Minibinder variants against a Kosmotoga thioesterase-like protein

The starting design was a 78-residue minibinder, modelled with its first strand paired to a strand of the target and its first helix lying across a largely nonpolar patch. The target was a fluoroacetyl-CoA-specific thioesterase-like domain-containing protein from Kosmotoga, possibly a single domain of it.

Target sequence: MKMKRIEEHQEIFVVDTNNPELRWEENPAGGALNLISSSGLMKLIHNCTYKIVEPLETPDTIFVVVESSIKHCSSAEIGVDVRIECEVTMTEKGTFSFKGKVFQEQRLVAVFSTVRQAVTLEYLGRKLSEET

Starting binder sequence: MRRVPVSSGSLRFRLEFARAAVAARRKAKGWPDDFTVEAADPDDPDSPLRFHGAPEHVAAFLRRNEGRFPDIALDDDQ

Structure prediction before any mutation:
């Protein structure tokens, strides 16, 4: 399969992590470590990639995540800002690919990739109303 | 969250993205087709972008997209 790569663009975000919803709490002892969870990091990443595509949304069309991956390289602490460096590629018709890294201070916390695709609200509404 | 300034993408990326954003905003607000964007100098890879349309529409668009289009060519007659 041949993927057409149209353009590249870099975005950098600095994100505050003082949100208790980001805390890793699966294990009670882990909760005492004040670390950012995997799902917390993914939430921050999705918020950033959404801010990139948000200007392109219309009343009828939104950009949803259709694929996402993350590789955790080191831990991240609640209360210390993270820096998210993101390379954006407009592939084809309504599709955006994101690849990037998350840092805390100078430490590499994670590497990620995400794909967002335009979908119509009509399509999503129809899918929600379908029955078995 | 705050966005940190970095080198912008290629002119082609910046222009294609801006055209899509203008089209999306025009549809959202019902603005006329004279609300557009072009490269001020298409032969310059660092060209600023030039937005056209009613002054109040252009101003509203740029305010809503604050910081997203830093390289804008201003026109004295607009």

Binder R2 and V4 made backbone hydrogen bonds to target V14 and I12, and binder R3 formed a salt bridge with target E11. Along the helix, binder F13 met target E7, H9, V88 and M90, while binder F17 rested against target P55, L56 and F96. From a later loop, binder R68 reached the backbone of target K51 and I52.

All structures and binding outcomes here were computed, and none was checked by experiment. Each variant was built on the baseline, the best design up to that point, and compared with it. Mutations always refer to the binder.

Variant 1. V4E+F13K+A20I was predicted to diminish binding and was dropped. It could not be placed reliably on the target, so its new contacts were unknown. V4 had lain against target I12 and F13 against target V88 and M90, while A20 had only grazed target L56. Putting charges into two nonpolar contacts was a plausible cause.

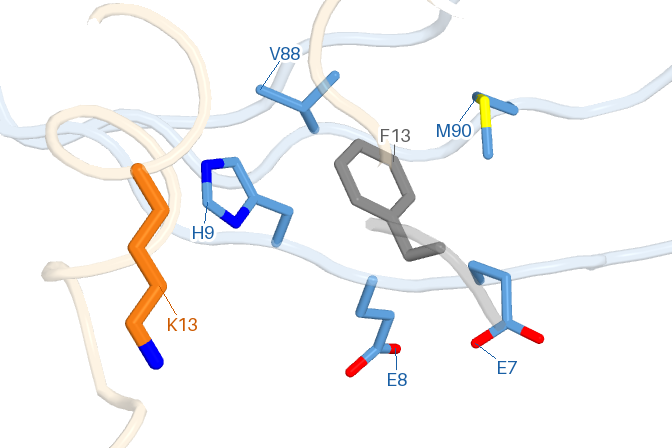
F13K, laid onto the earlier design's pose, beside target E7, H9, V88 and M90, with the old side chain gray, the new one orange and target residues blue. Throughout, dashed lines are the polar contacts of just the one model drawn; the description keeps to bonds found in a majority of the models.

Variant 2. S7T+F17L+R64E scored below the baseline, again without a dependable binding position, and was set aside. S7 had made no lasting contact, and R64 had only brushed target P55. Leucine may have covered the patch at target P55, L56 and F96 less well than the F17 ring, although the other two mutations could have contributed.

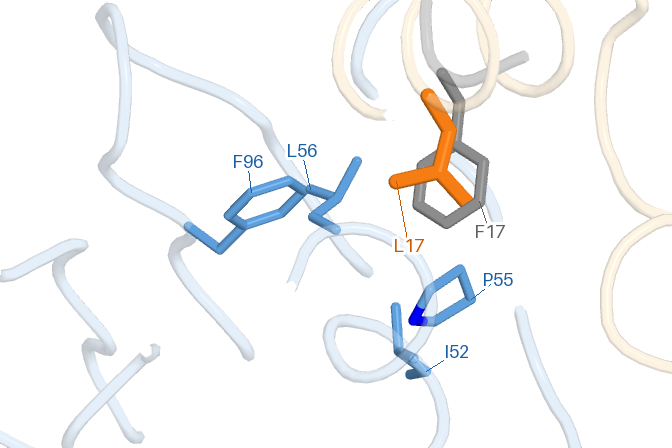
F17L with target I52, P55, L56 and F96.

Variant 3. P5K+S7N was predicted to boost binding and became the baseline. Neither original residue had held a steady contact. K5 now lay against target I12 and shared a backbone hydrogen bond with it, while N7 bonded to target Q10 through both backbone and side chain. Proline lacks an amide hydrogen, so replacing it probably helped the strand pairing extend. Binder V6 switched from target I12 to E11, and binder G9 lost its bond to target H9.

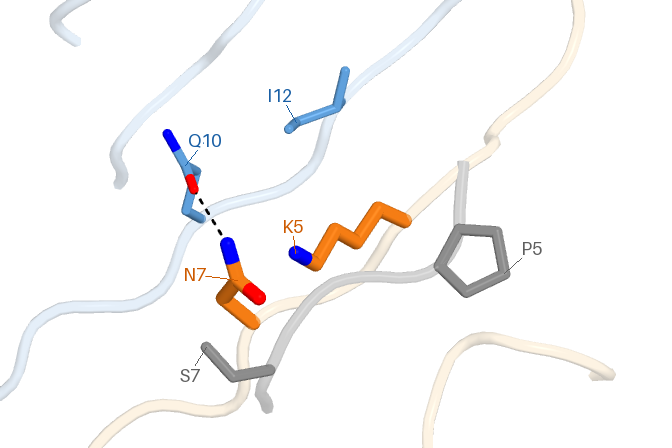
S7N and P5K with target Q10 and I12.

Variant 4. V4I+R12K+F13M+R68T scored far below the baseline and was discarded. The model found no trustworthy placement for it. V4 had touched target I12 and V14, F13 had covered target H9 and M90, and R68 had bonded to the backbone of target K51; R12 had no regular partner. Losing the aromatic ring or the arginine's reach could each have mattered, but the effects could not be separated.

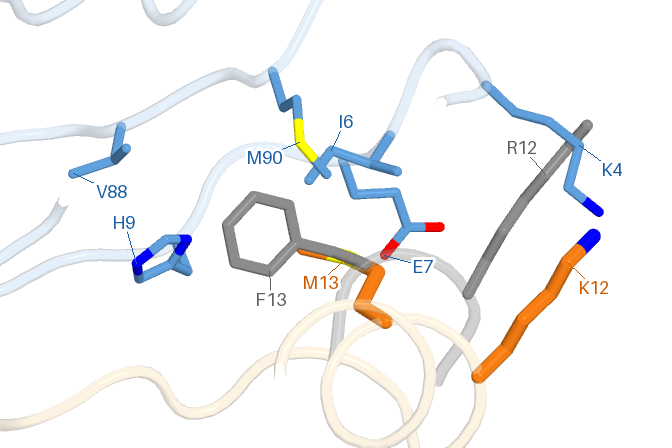
F13M and R12K with target I6, E7, H9, V88 and M90.

Variant 5. With M1V+A21G+R25Q, predicted binding diminished, and the baseline stood. The shorter V1 kept target F13, V15 and C48 but no longer reached N47 or K51. G21 only skimmed target P55, where alanine had rested, and position 25 stayed free of contacts. Binder R68 also left P55, and binder R14 came near the like charge of target R5, though binder D46 gained a salt bridge there. No single change clearly explained the decline.

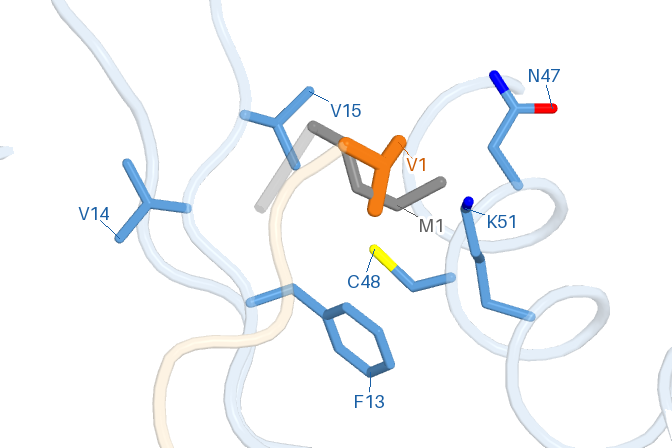
M1V with target F13, V15, N47, C48 and K51.

Variant 6. R3K+K5Q+R12K+E16L also scored below the baseline and was not kept. K3 preserved the salt bridge to target E11 but lost arginine's hydrogen bond to the backbone of target K51. Q5 maintained the pairing with target I12, L16 touched target M90 as glutamate had, and position 12 remained unengaged. Binder A21 slipped off target P55. These modest differences left the cause uncertain.

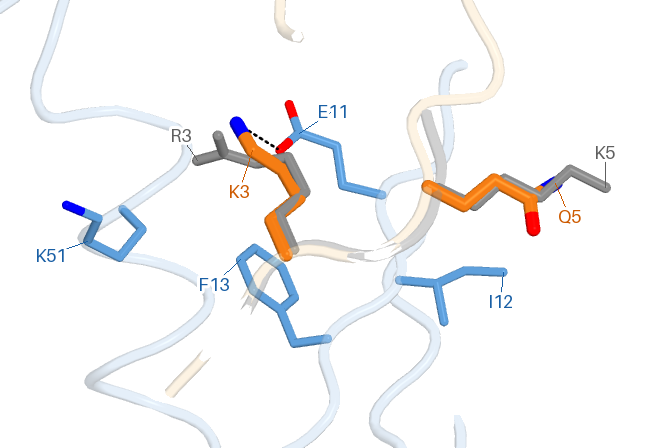
R3K and K5Q with target E11, I12, F13 and K51.

Variant 7. M1V+A20Q+A21G scored above the baseline and replaced it. V1 gave up target N47 but this time retained K51, and G21 again only skimmed target P55 and L56. Where A20 had grazed target L56 alone, the longer Q20 also lightly touched F63, M90 and F96. Variant 5 differed only in carrying R25Q instead of A20Q, which suggested that the added reach at position 20 helped. Binder R3 lost its bond to target K51, so that bond appeared dispensable.

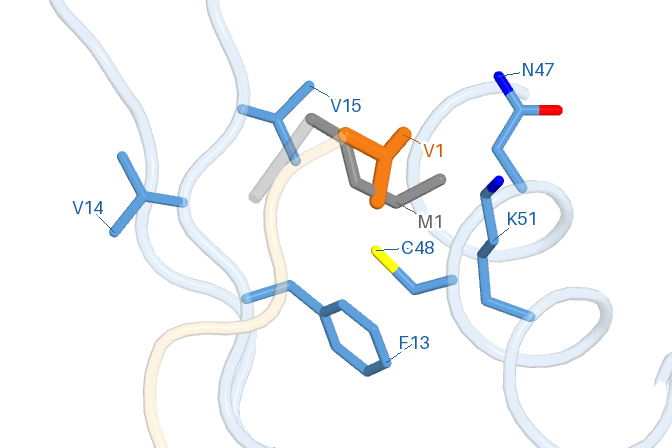
M1V with target F13, V14, V15, N47, C48 and K51.

Variant 8. R25Q+D34N+I72V+A73E was predicted to boost binding, and all four mutations were carried forward. None of these positions touched the target consistently, before or after. The only gain was binder R64 settling against target P55, so the contacts explained little, and an indirect effect on fold or charge was possible. The presence of R25Q here also argued against blaming it alone for variant 5.

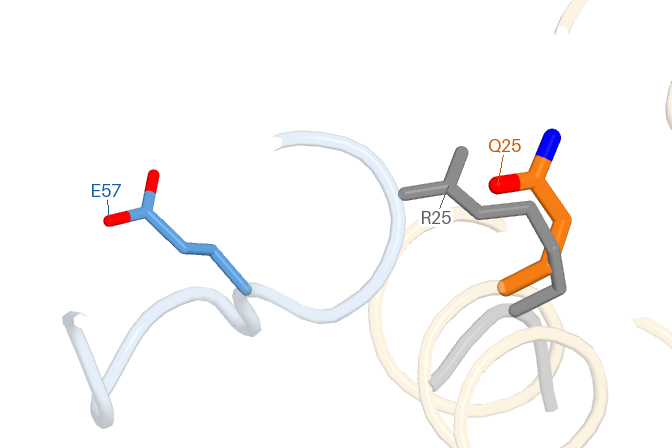
R25Q with target E57.

Variant 9. A large drop in predicted binding followed N7L+R14I+K27Y, which was rejected. L7 lost asparagine's hydrogen bonds to target Q10 and its contact with target I6. Y27 gave up both lysine's contact with target T58 and its salt bridge to target D60, while I14 added just a faint touch on target H9. Binder R68 also released target K51. Removing polar partners from both the strand and the helix probably accounted for the drop.

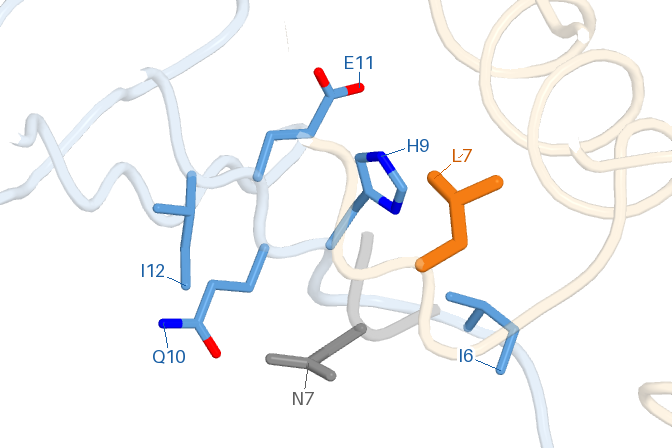
N7L with target I6, H9, Q10, E11 and I12.

Variant 10. F13L+E16S+F17L+Q20V scored well below the baseline and went no further. L13 lost target V88, T89 and M90, touching E8 and H9 instead. L17 lost target I52, L56 and M90, keeping F96 and picking up H9. S16 scarcely reached target M90, although V20 sat more firmly against L56 and M90. As suspected in variants 1, 2 and 4, this surface seemed to suit aromatic rings at positions 13 and 17.

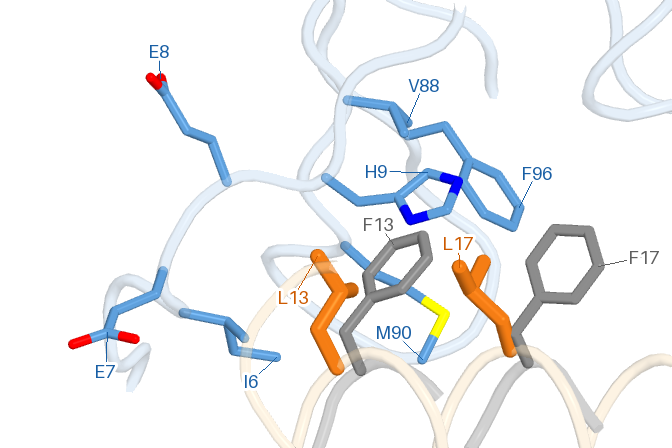
F13L and F17L with target E8, H9, V88, M90 and F96.

Variant 11. F17Y+R19Q+A28M boosted predicted binding and was adopted as the baseline. Y17 stayed against target I52 and L56, gave up M90 and F96, and formed a hydrogen bond to the I52 backbone. M28 extended alanine's contact with target P59 to include T58, while position 19 remained out of contact. A ring with a satisfied hydroxyl and a longer side chain at the target loop were both plausible gains, though neither was tested alone.

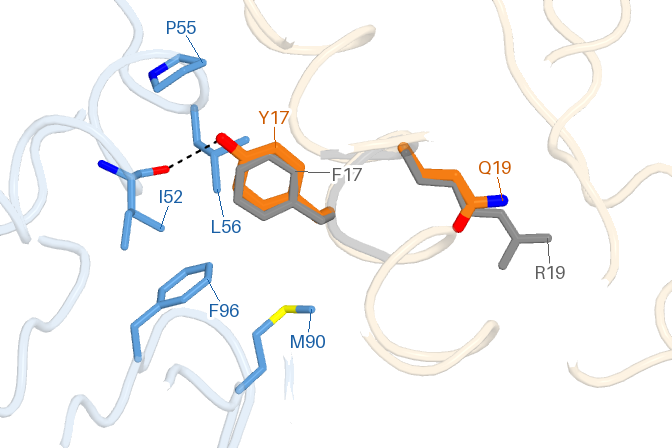
F17Y and R19Q with target I52, P55, L56, M90 and F96.

Variant 12. R3M+N7G+R64K+R68W was predicted to diminish binding sharply and was dropped. In the baseline, both R3 and R68 formed salt bridges with target E11. M3 kept only target F13, and W68 lay against target E11 and I52 with neither the salt bridge nor the bond to the K51 backbone. G7 lost the hydrogen bonds to target Q10, K64 left target P55, and binder K5 unpaired from target I12. Much of the polar network along the strand was gone, which likely drove the result.

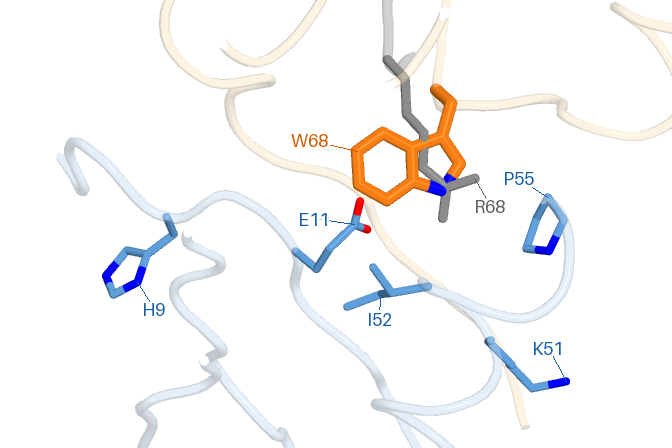
R68W with target H9, E11, K51, I52 and P55.

Variant 13. R3M+M28I+R68F likewise fell far below the baseline and was not retained. M3 and F68 both touched target E11, but neither could balance its charge, and F68 made no hydrogen bond to target K51. I28 only brushed the target loop that methionine had rested on. N7 was intact this time, which strengthened the inference that E11 needed positive partners. New contacts from binder F13 and Y17 to target F96 did not compensate.

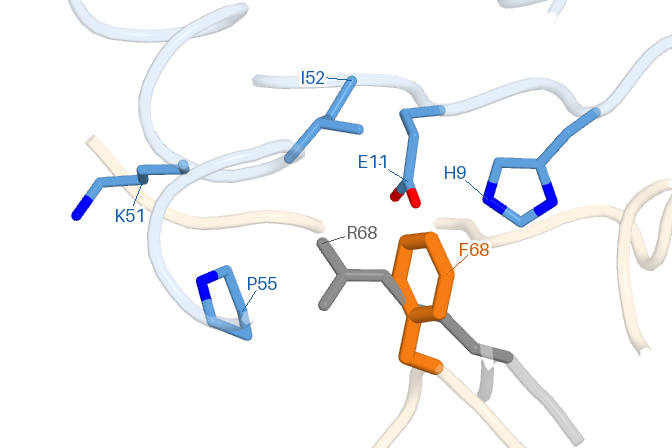
R68F with target H9, E11, K51, I52 and P55.

Variant 14. For Y17W+D46R+R64L, predicted binding was greatly diminished, leaving the baseline unchanged. W17 covered target I52, L56 and F96 but lacked tyrosine's hydrogen bond. R46 lost aspartate's salt bridge to target K4, as expected from a charge reversal, while L64 still met target P55. Binder V1 also lost target C48 and K51. The larger ring apparently could not make up for the missing interactions.

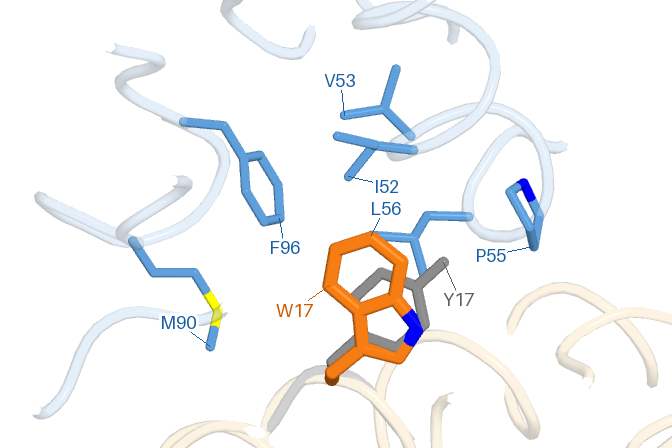
Y17W with target I52, P55, L56, M90 and F96.

Variant 15. R2Y+V6A+N65T scored far below the baseline and was discarded. Y2 only grazed target V14, without the backbone hydrogen bond that R2 had made. A6 still touched target E11, and T65 sat closer against target P55 than asparagine had. Binder V1 lost target C48, and the bond to target H9 passed from binder G9 to N7. The strand may have loosened at its start, and alanine's weaker strand preference could have added to that.

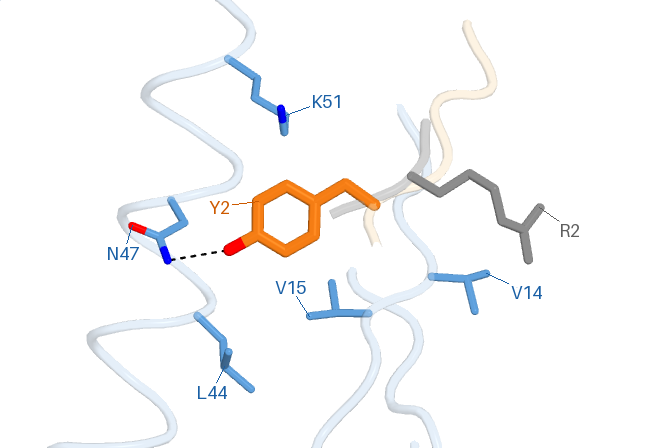
R2Y with target V14, V15, N47 and K51.

Variant 16. R3Q+V6A was predicted to diminish binding substantially and was not taken up. Q3 stayed against target F13 but replaced the salt bridge to target E11 with a neutral hydrogen bond. A6 kept valine's contact with E11, and binder R64 left target P55. The result fitted a need for positive charge at position 3, but V6A, shared with variant 15, remained an equally possible cause.

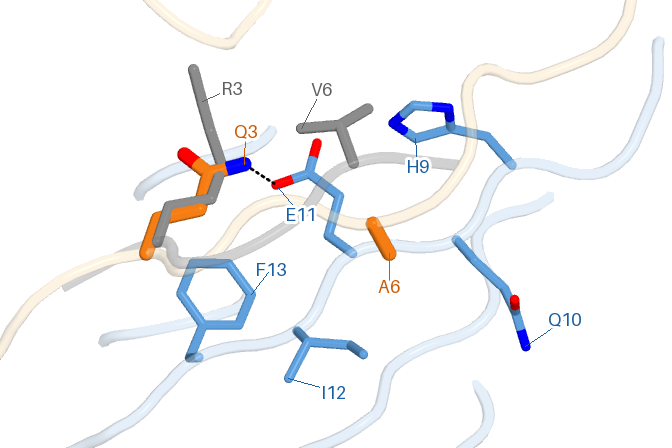
R3Q and V6A with target H9, Q10, E11, I12 and F13.

Variant 17. Q20K+G21L+A24V+N65E scored much lower than the baseline and was rejected. K20 pressed against target L56 and M90, and L21 against P55 and L56, where their predecessors had made only light contact. V24 added target T58 to alanine's contact with L56, and E65 lost a faint touch on P55. Meanwhile, binder Y17 lost its close fit with target I52, and binder K27 and M28 both left T58. The added bulk may have propped the helix away from these partners.

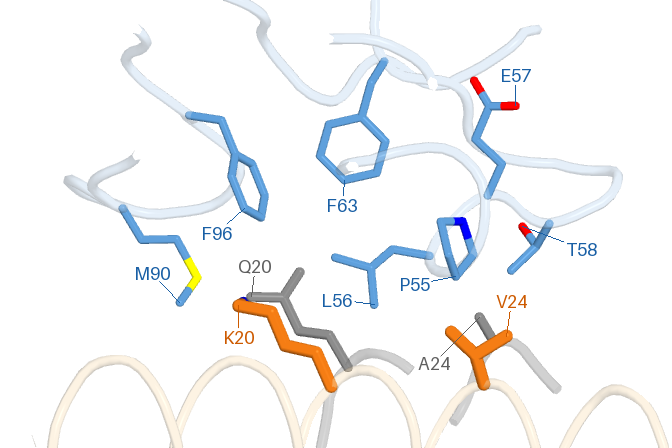
A24V and Q20K with target P55, L56, T58, F63, M90 and F96.

The best design overall was variant 11, which accumulated the mutations of variants 3, 7, 8 and 11. It scored far above the starting design, and its interface was predicted with confidence.

Final binder sequence: VRRVKVNSGSLRFRLEYAQQGVAAQRKMKGWPDNFTVEAADPDDPDSPLRFHGAPEHVAAFLRRNEGRFPDVELDDDQ

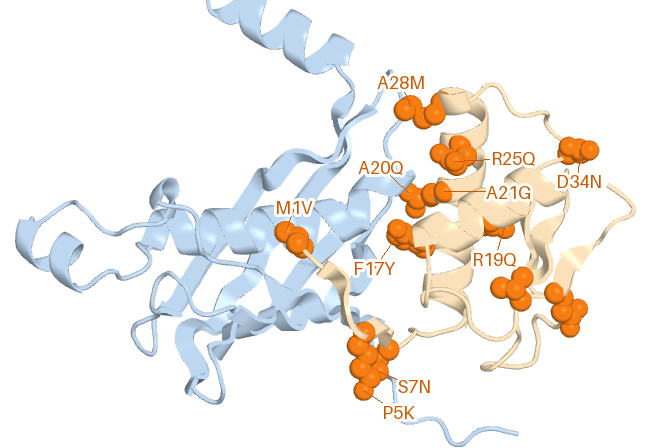
The whole final complex, with the target pale blue, the binder pale orange and side chains that differ from the start as orange spheres.

Because mutations came in groups, the preferences at single positions remained inferences. Above all, the predictions favored a binder strand paired along target Q10 to V14, through binder positions 2, 4, 5 and 7. They favored valine at 4 and 6, a residue other than proline at 5, and asparagine at 7 to bond with target Q10. Arginines at binder 3 and 68 suited target E11, and aspartate at 46 suited target K4.

On the helix, the predictions favored phenylalanine at binder 13 against target H9, V88 and M90, and tyrosine at 17 to cover target I52 and L56 while bonding to the I52 backbone. Glutamine at 20, small residues at 21 and 24, and lysine and methionine at 27 and 28 fitted the surface running out to target T58 and P59. They disfavored removing the positive charges around target E11, replacing the helix's aromatic rings with smaller or charged side chains, and crowding target P55 and L56. Extra nonpolar contact did not rescue predicted binding when it came at the cost of salt bridges or strand pairing.